# Shaping a minibinder against an RsbRD-type protein from Chlorobium

The target was the RsbT co-antagonist protein RsbRD N-terminal domain-containing protein from Chlorobium, or possibly just one domain of it. The binder was a helical miniprotein of 94 residues. All structures here were computed, and every verdict on binding came from a prediction about the interface, not from a measurement.

Target sequence: MKSNWQQILGERKSAILEQWLQSALALFPEKMASGTPTGEALLEGMSMVLDNFDGNGESCGEGINSIARIFAVQPLRPSVALSLFPLLGELIMEKAPASADTRALKARIDAITFEAFDRFLENREKIYQLKVEETRSQLHMLLRSTVS

Starting design: SDEEIDILIQDLRTLIRLYLLDGEDSEKLNKKILSVIKKISKLLKKQEGDEENKEYFINIIRIFIKKVDSDFSKEIKELVKKYLGVEIDDDDDD

Backbone model:
């Protein structure tokens, strides 16, 4: 009756999570590893998305926001960061049985991607509201400014 | 290893950016930041001769402690002193 993607993901979660996490880590401008607090935060958010894939909003939304926040503070274009969610759809489809409802999967991935866009934009707006020149200079100093 | 230290420094920079971005409750994030600072300090102490990463790390810390409250600043400075043996000078305020 309802989509059974939650059940399919429960069976294949570990493999999907590993592939999805590695793809996310590869997007960082500089090398990032799964064993770091940043990598663990990504994994936690990704696990919440998968564990609540068919569900409505709160826990899945928390997972989406966790992922989006981490990328919103990176020097990345929104399209690069958001590509993680269509990629999740591809990873799930690769492990799906032939009988799986691929239209429901696509619809769900689209919804997640749009929510991720909203969360990404909200976090980028907070950065912008921190008075761009002064605050960005302070954040940029954390990137090894020319303070020699 | 050099690669491990580089990765942890980038992780610290990410966590610091999240801290500076966030008006939310950051207790969990503070603990993660302290954990990474401790780990980097230990590795830099063990791996003598990596002066470039050591200086880079210390500069990151010096900038960050100016942006946190005094209690958190004290915790950070104590960690760096304990595990790396460096006294962080923050007299240069403004």
């Amino acid at each position: 009756m309802k989509s059974n993607w939650q059940q399919i993901l429960g069976e294949r979660k570990s493999a999907i999570l590993e592939q999805w996490l590695q793809s996310a880590l590869a997007l960082f401008p500089e090398k990032m590893a799964s064993g770091t607090p940043t990598g663990e935060a990504l994994l936690e958010g990704m696990s919440m998305v998968l564990d609540n894939f068919d569900g409505n909003g709160e826990s899945c939304g928390e997972g989406i926001n966790s992922i989006a926040r981490i990328f919103a503070v990176q020097p990345l274009r929104p399209s690069v960061a958001l590509s993680l969610f269509p990629l999740l759809g591809e990873l799930i489809m690769e492990k799906a049985p032939a009988s799986a409802d691929t239209r429901a999967l696509k619809a769900r991935i689209d919804a997640i991607t749009f929510e991720a866009f909203d969360r990404f934009l909200e976090n980028r707006e907070k950065i912008y509201q921190l008075k761009v020149e002064e605050t960005r200079s302070q954040l940029h100093m954390l990137l090894r400014s020319t303070v020699s | 290893s050099d690669e491990e230290i580089d990765i942890l420094i980038q992780d610290l920079r990410t966590l610091i950016r999240l801290y500076l971005l966030d008006g939310e409750d950051s207790e969990k994030l503070n603990k993660k930041i302290l954990s990474v600072i401790k780990k980097i300090s230990k590795l830099l102490k063990k791996q003598e001769g990596d002066e470039e990463n050591k200086e880079y790390f210390i500069n990151i810390i010096r900038i960050f402690i100016k942006k946190v409250d005094s209690d958190f600043s004290k915790e950070i400075k104590e960690l760096v002193k304990k595990y790396l043996g460096v006294e962080i000078d923050d007299d240069d305020d403004d």

The starting design lay with its first helix across the target. Near the start of that helix, the binder's Gln10 and Arg13 met the target's loop residue Glu30. In the middle, Asp11 and Thr14 hydrogen-bonded to the target's Thr38 and Gln74, respectively. Farther along, Leu18 and Leu21 rested against target helices, and Asp22 formed a salt bridge with the target's Arg69. The binder's Leu15, with Lys32 and Val36 from its second helix, gathered around the target's Pro37.

Each step made one or more substitutions in the reference, meaning the best design up to that point, and was compared with it.

Step 1. D69S was predicted to be helpful and was carried forward. This binder position lay in a loop, where neither aspartate nor serine made lasting contact with the target. The substitution removed a negative charge, but the contacts did not explain the gain.

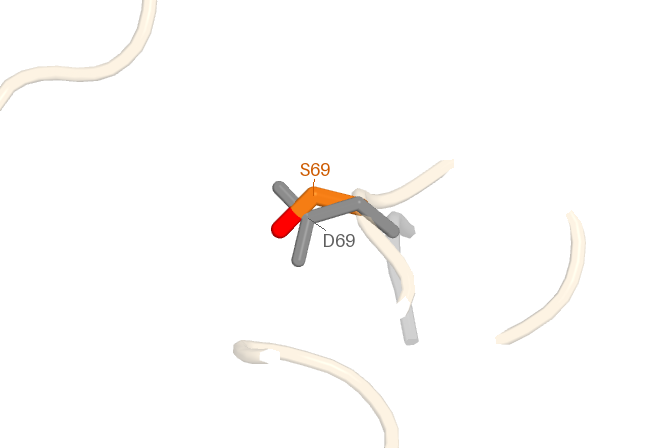
The D69S site, with no target residue near enough to draw; in the close-ups, old side chains are gray, new ones orange and target residues blue. Throughout, dashed lines are the polar contacts of just the one model drawn; the text counts only contacts that most of the models share.

Step 2. With I16K, predicted binding was weaker, and the reference stayed as it was. Ile16, in the first helix, had no regular contact with the target, and the lysine variant could not be placed with confidence. The isoleucine may have supported the binder's own fold, a job poorly suited to a charged side chain.

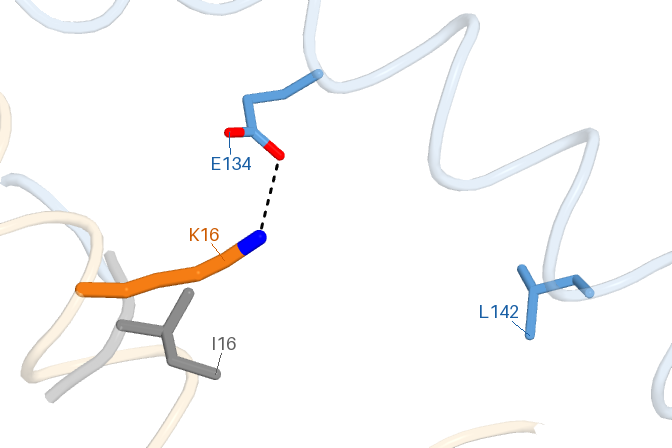
I16K, drawn with the target's Glu134 and Leu142.

Step 3. R13W, T14I and N59K together left predicted binding about the same and were not kept. In the first helix, tryptophan gave up Arg13's salt bridge to the target's Glu30 and found no lasting partner. Ile14 traded threonine's hydrogen bond to Gln74 for nonpolar contact with the target's Phe28, Thr38 and Gln74. Position 59, in the third helix, stayed clear of the target. Gains and losses may have cancelled, but the individual effects could not be separated.

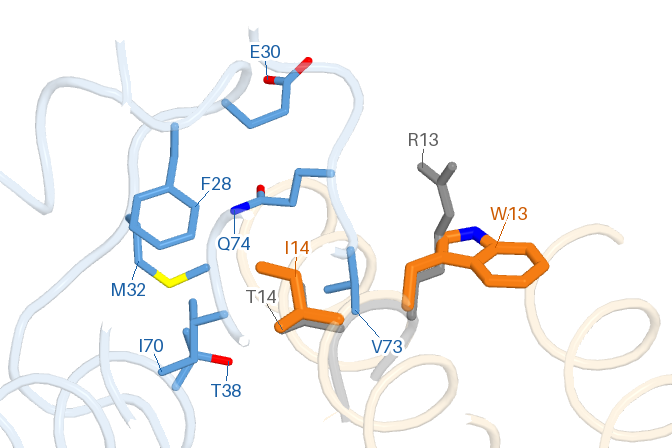
T14I and R13W among target residues including Phe28, Glu30, Thr38 and Gln74.

Step 4. The V36L variant was predicted to bind worse and was dropped. Val36, in the second helix, had sat against the target's Pro37, whereas leucine left no reliable model of the complex. The longer side chain may have been too much for the space beside the proline ring.

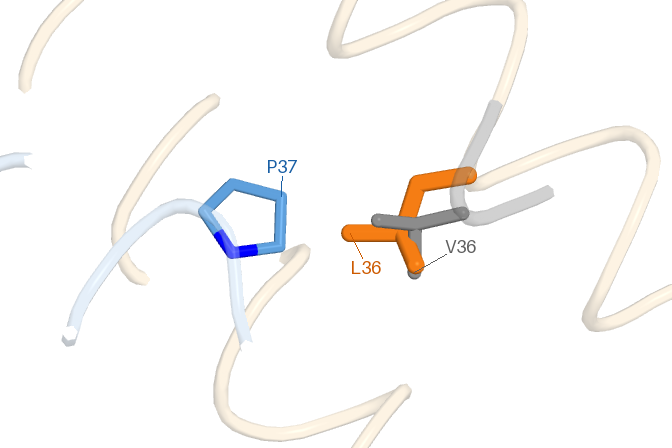
V36L beside the target's Pro37.

Step 5. R17Y gave stronger predicted binding and became the new reference. Arg17, in the first helix, had touched only the target's Val73. Tyrosine kept that contact, extended to Ile127, Leu130 and Lys131, and hydrogen-bonded to Glu134. An aromatic ring tipped with a hydroxyl plausibly suited this greasy patch with a polar rim. The binder also settled into a different position, with its Arg13 now pairing with Glu134 and its Leu20 meeting Leu130.

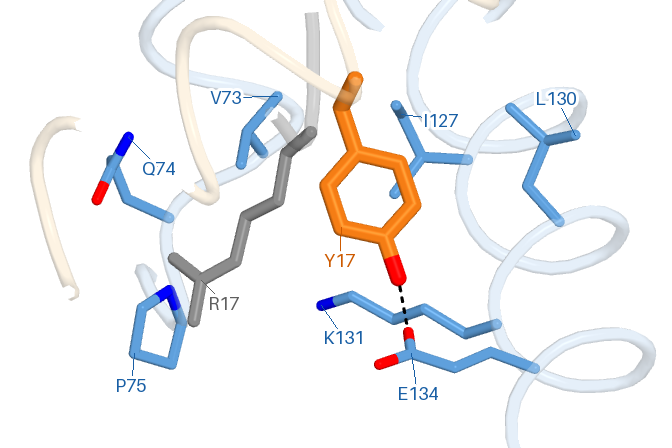
R17Y with nearby target residues including Val73, Ile127, Leu130, Lys131 and Glu134.

Step 6. The charge reversal D6K was predicted to be helpful and joined the reference. Asp6, early in the first helix, had placed a negative charge near the target's Glu30. Lysine lay against that glutamate without forming a salt bridge, so relief from repulsion was a likely reason for the gain. Elsewhere, the binder's Asp11 regained contact with Met32 and Thr36, while its Lys32 lost salt bridges to the target's Glu40 and Glu44.

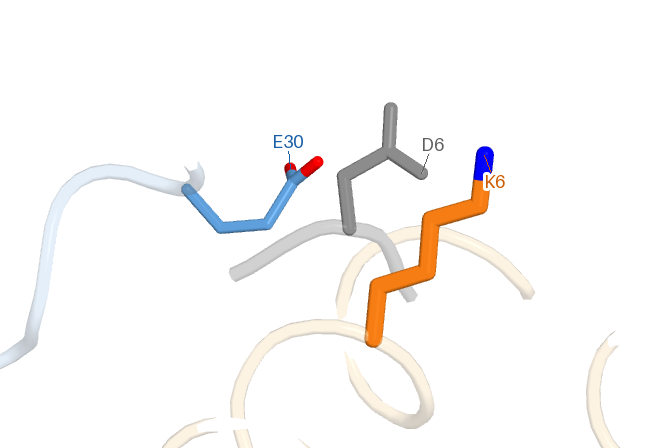
D6K next to the target's Glu30.

Step 7. R13L was predicted to be very harmful and was discarded. Arg13 had hydrogen-bonded to the backbone of the target's Val73 and paired with Glu134, despite the positive Lys131 nearby. Leucine only grazed Val73 and Leu142. The binder moved on the target, and its Asn59 lost hold of Ser137. The penalty could have come from the missing polar bonds or from leucine itself and the accompanying movement; this step could not distinguish them.

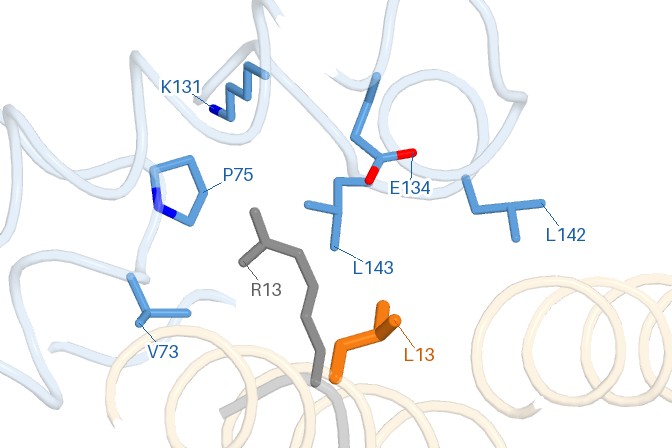
R13L with target residues including Val73, Lys131, Glu134 and Leu142.

Step 8. After D94E, the design was predicted to bind worse, so the aspartate stayed. This was the binder's last residue, in a loop, and neither version engaged the target. A few contacts disappeared elsewhere, including that of the binder's Lys67 with the target's Leu130, but nothing clearly linked them to so mild a change in the tail.

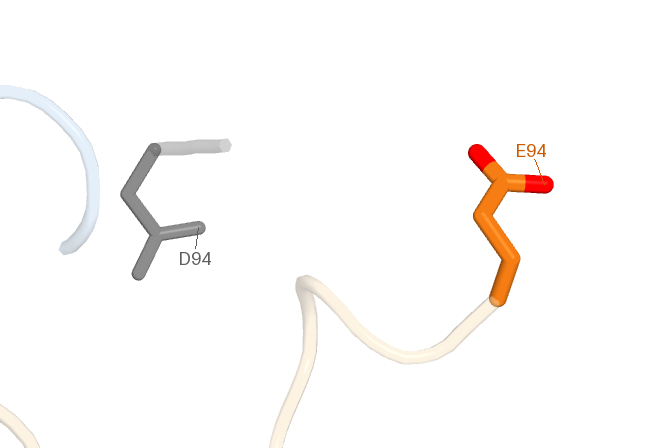
D94E, with the old binder laid onto the new pose and no target residue near enough to draw.

Step 9. Predicted binding was stronger with L15I, which was retained. Both side chains leaned from the first helix onto the target's Pro37. Isoleucine branches closer to the backbone and may have fitted the ring better. The binder's Tyr17 also gained a hydrogen bond to the backbone of Leu130, and its Lys32 recovered the salt bridge to Glu40.

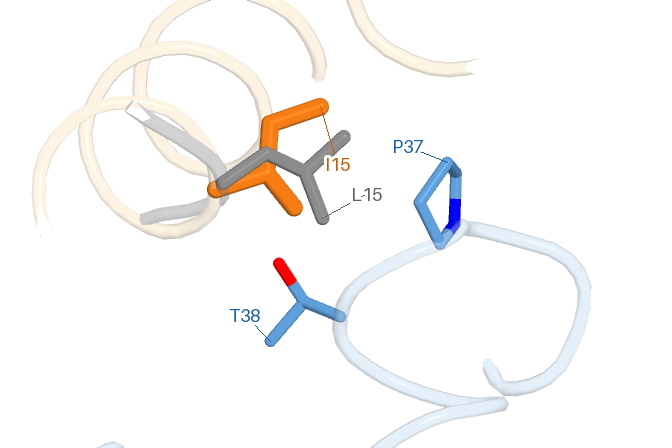
L15I beside the target's Pro37 and Thr38.

Step 10. The combination of K32D, E78S and K82Y was predicted to bind better, and all three entered the reference. In the second helix, Asp32 kept lysine's contact with the target's Pro37 but lost the salt bridge to Glu40. Positions 78 and 82, in the fourth helix, stayed off the target throughout. Tyr17 also lost its new backbone hydrogen bond. These contacts offered no explanation for the gain, and no single substitution could be credited.

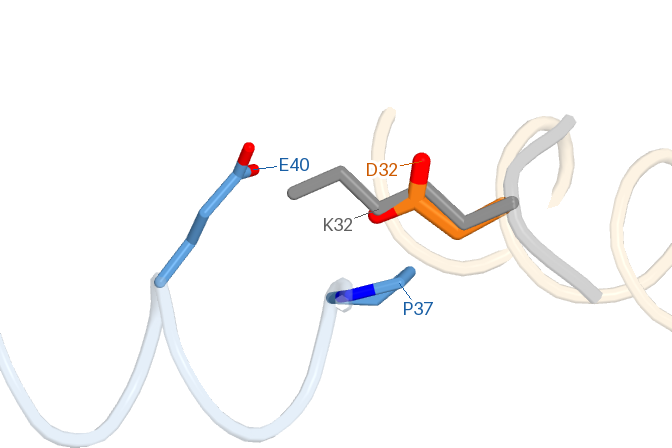
K32D with the target's Pro37 and Glu40.

Step 11. L18R made predicted binding much weaker and was rejected. Leu18, in the first helix, had nestled against the target's Arg69 and Ile70. Arginine still reached both, but it brought its positive charge up to that of Arg69. Repulsion, together with the cost of putting a charge against Ile70, probably outweighed the contacts gained by the binder's third helix.

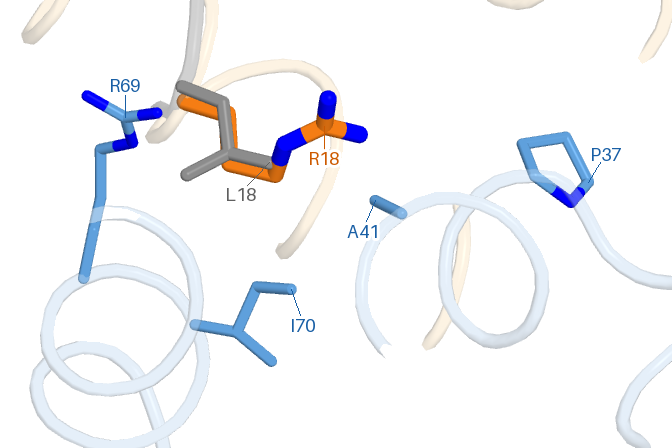
L18R with the target's Pro37, Ala41, Arg69 and Ile70.

Step 12. R13T was predicted to be harmless, though no improvement, so arginine remained. Threonine only brushed the target's Val73, giving up both the backbone hydrogen bond and the salt bridge to Glu134. It also removed a positive charge from beside Lys131, which may have offset the loss. Arginine's bonds thus appeared dispensable, and the drop in step 7 more likely reflected something about leucine or the movement that came with it.

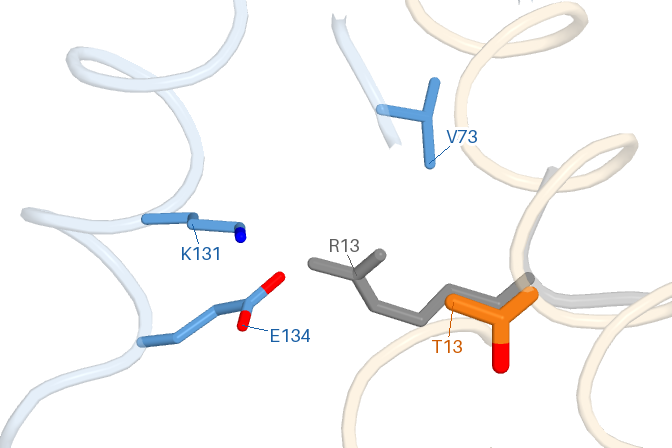
R13T with the target's Val73, Lys131 and Glu134.

Step 13. V36A made little difference to predicted binding and was not adopted. Alanine no longer reached the target's Pro37, so valine's contact there seemed to contribute little. Taken with step 4, this suggested that position 36 tolerated a smaller side chain more readily than a longer one.

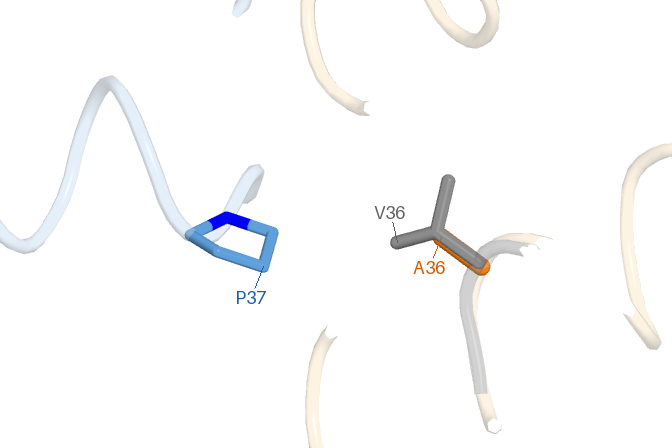
V36A near the target's Pro37.

Step 14. N59K, this time alone, was predicted to bind about as well as the reference, which stayed unchanged. By now Asn59, in the third helix, hydrogen-bonded to the target's Ser137 and touched Met141. Lysine did neither, and the binder's Ile63 also came away from Ser137. This edge of the interface apparently carried little weight.

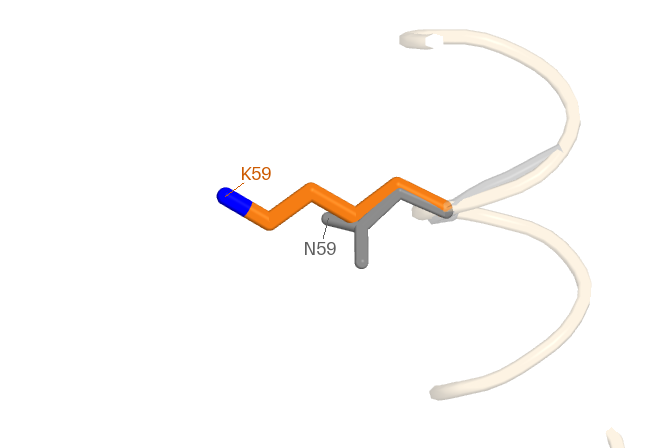
N59K, with the old binder laid onto the new pose and no target residue near enough to draw.

Step 15. Together, Q10W, K67F and D92E were predicted to be harmless but no better, and were left out. Gln10 had lain against the target's Phe28, Glu30 and Met32 and hydrogen-bonded to the Glu30 backbone. Tryptophan kept Phe28 and Met32, added Pro29 and Pro75, and hydrogen-bonded to Gln74 instead. In the third helix, Phe67 still touched Leu130 and Glu133 but lacked lysine's salt bridge to the latter. Loop position 92 remained out of contact. The new packing may have balanced the lost polar bonds, though the effects were not isolated.

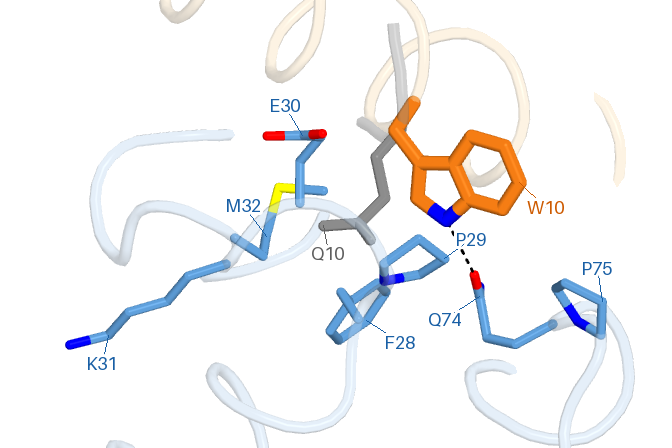
Q10W among target residues including Phe28, Pro29, Met32, Gln74 and Pro75.

Step 16. With Q10K, the design was predicted to bind far worse, and glutamine stayed. Lysine formed a salt bridge with the target's Glu30 but lost the backbone hydrogen bond and the contacts with Phe28 and Met32. The binder's Lys6 also let go of Glu30, and its Arg13 lost the bond to Val73. Both glutamine and tryptophan had covered Phe28 and Met32, which suggested that an exposed charge pair was a poor substitute for that packing.

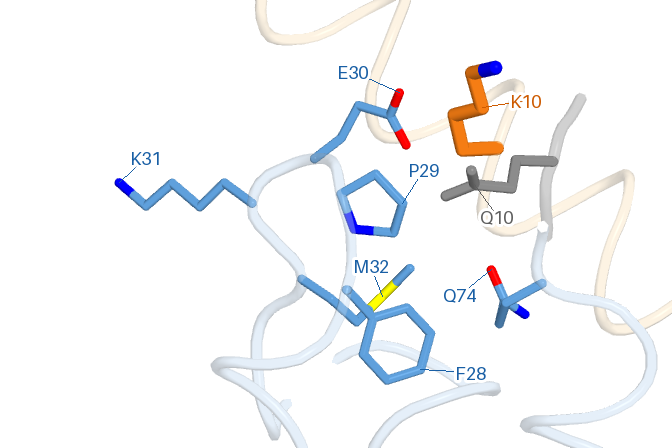
Q10K among target residues including Phe28, Glu30 and Met32.

The best design overall was the reference from step 10, carrying D6K, L15I, R17Y, K32D, D69S, E78S and K82Y. It was predicted to bind far better than the starting design, and its interface was modelled with confidence.

Final design: SDEEIKILIQDLRTIIYLYLLDGEDSEKLNKDILSVIKKISKLLKKQEGDEENKEYFINIIRIFIKKVSSDFSKEIKSLVKYYLGVEIDDDDDD

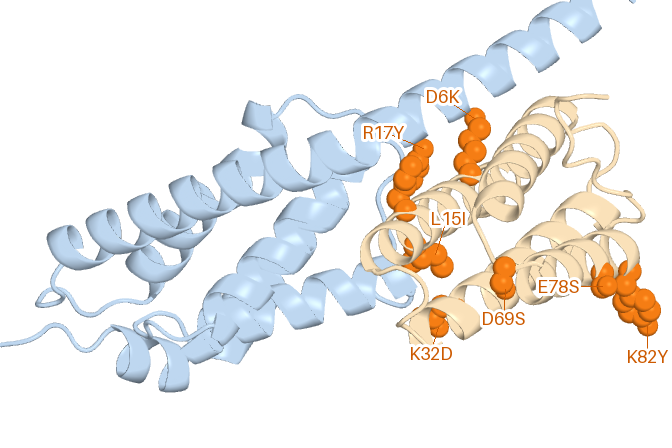
The whole final complex, with the target pale blue, the binder pale orange and the side chains that differ from the start as orange spheres.

For this target, the predictions favored an interface carried by the binder's first helix. They favored tyrosine at position 17, covering the target's Val73, Ile127 and Leu130 and hydrogen-bonding to Glu134. They also favored nonpolar side chains on either side: isoleucine at 15 against Pro37 and leucine at 18 against Arg69 and Ile70. Near the target's loop, position 10 appeared to need a neutral residue that reached Phe28 and Met32, while position 6 did better with lysine than with aspartate beside Glu30. The binder's Asp11, Leu21 and Asp22 supplied further contacts, but were never varied.

The predictions argued against a positive charge at binder positions 10, 16 and 18, and against leucine at 13 or 36. They were more forgiving of threonine at 13, alanine at 36 and lysine at 59. Salt bridges alone were a poor guide to predicted binding, and the more useful pattern was to cover the target's nonpolar patches while keeping like charges away from its Glu30 and Arg69.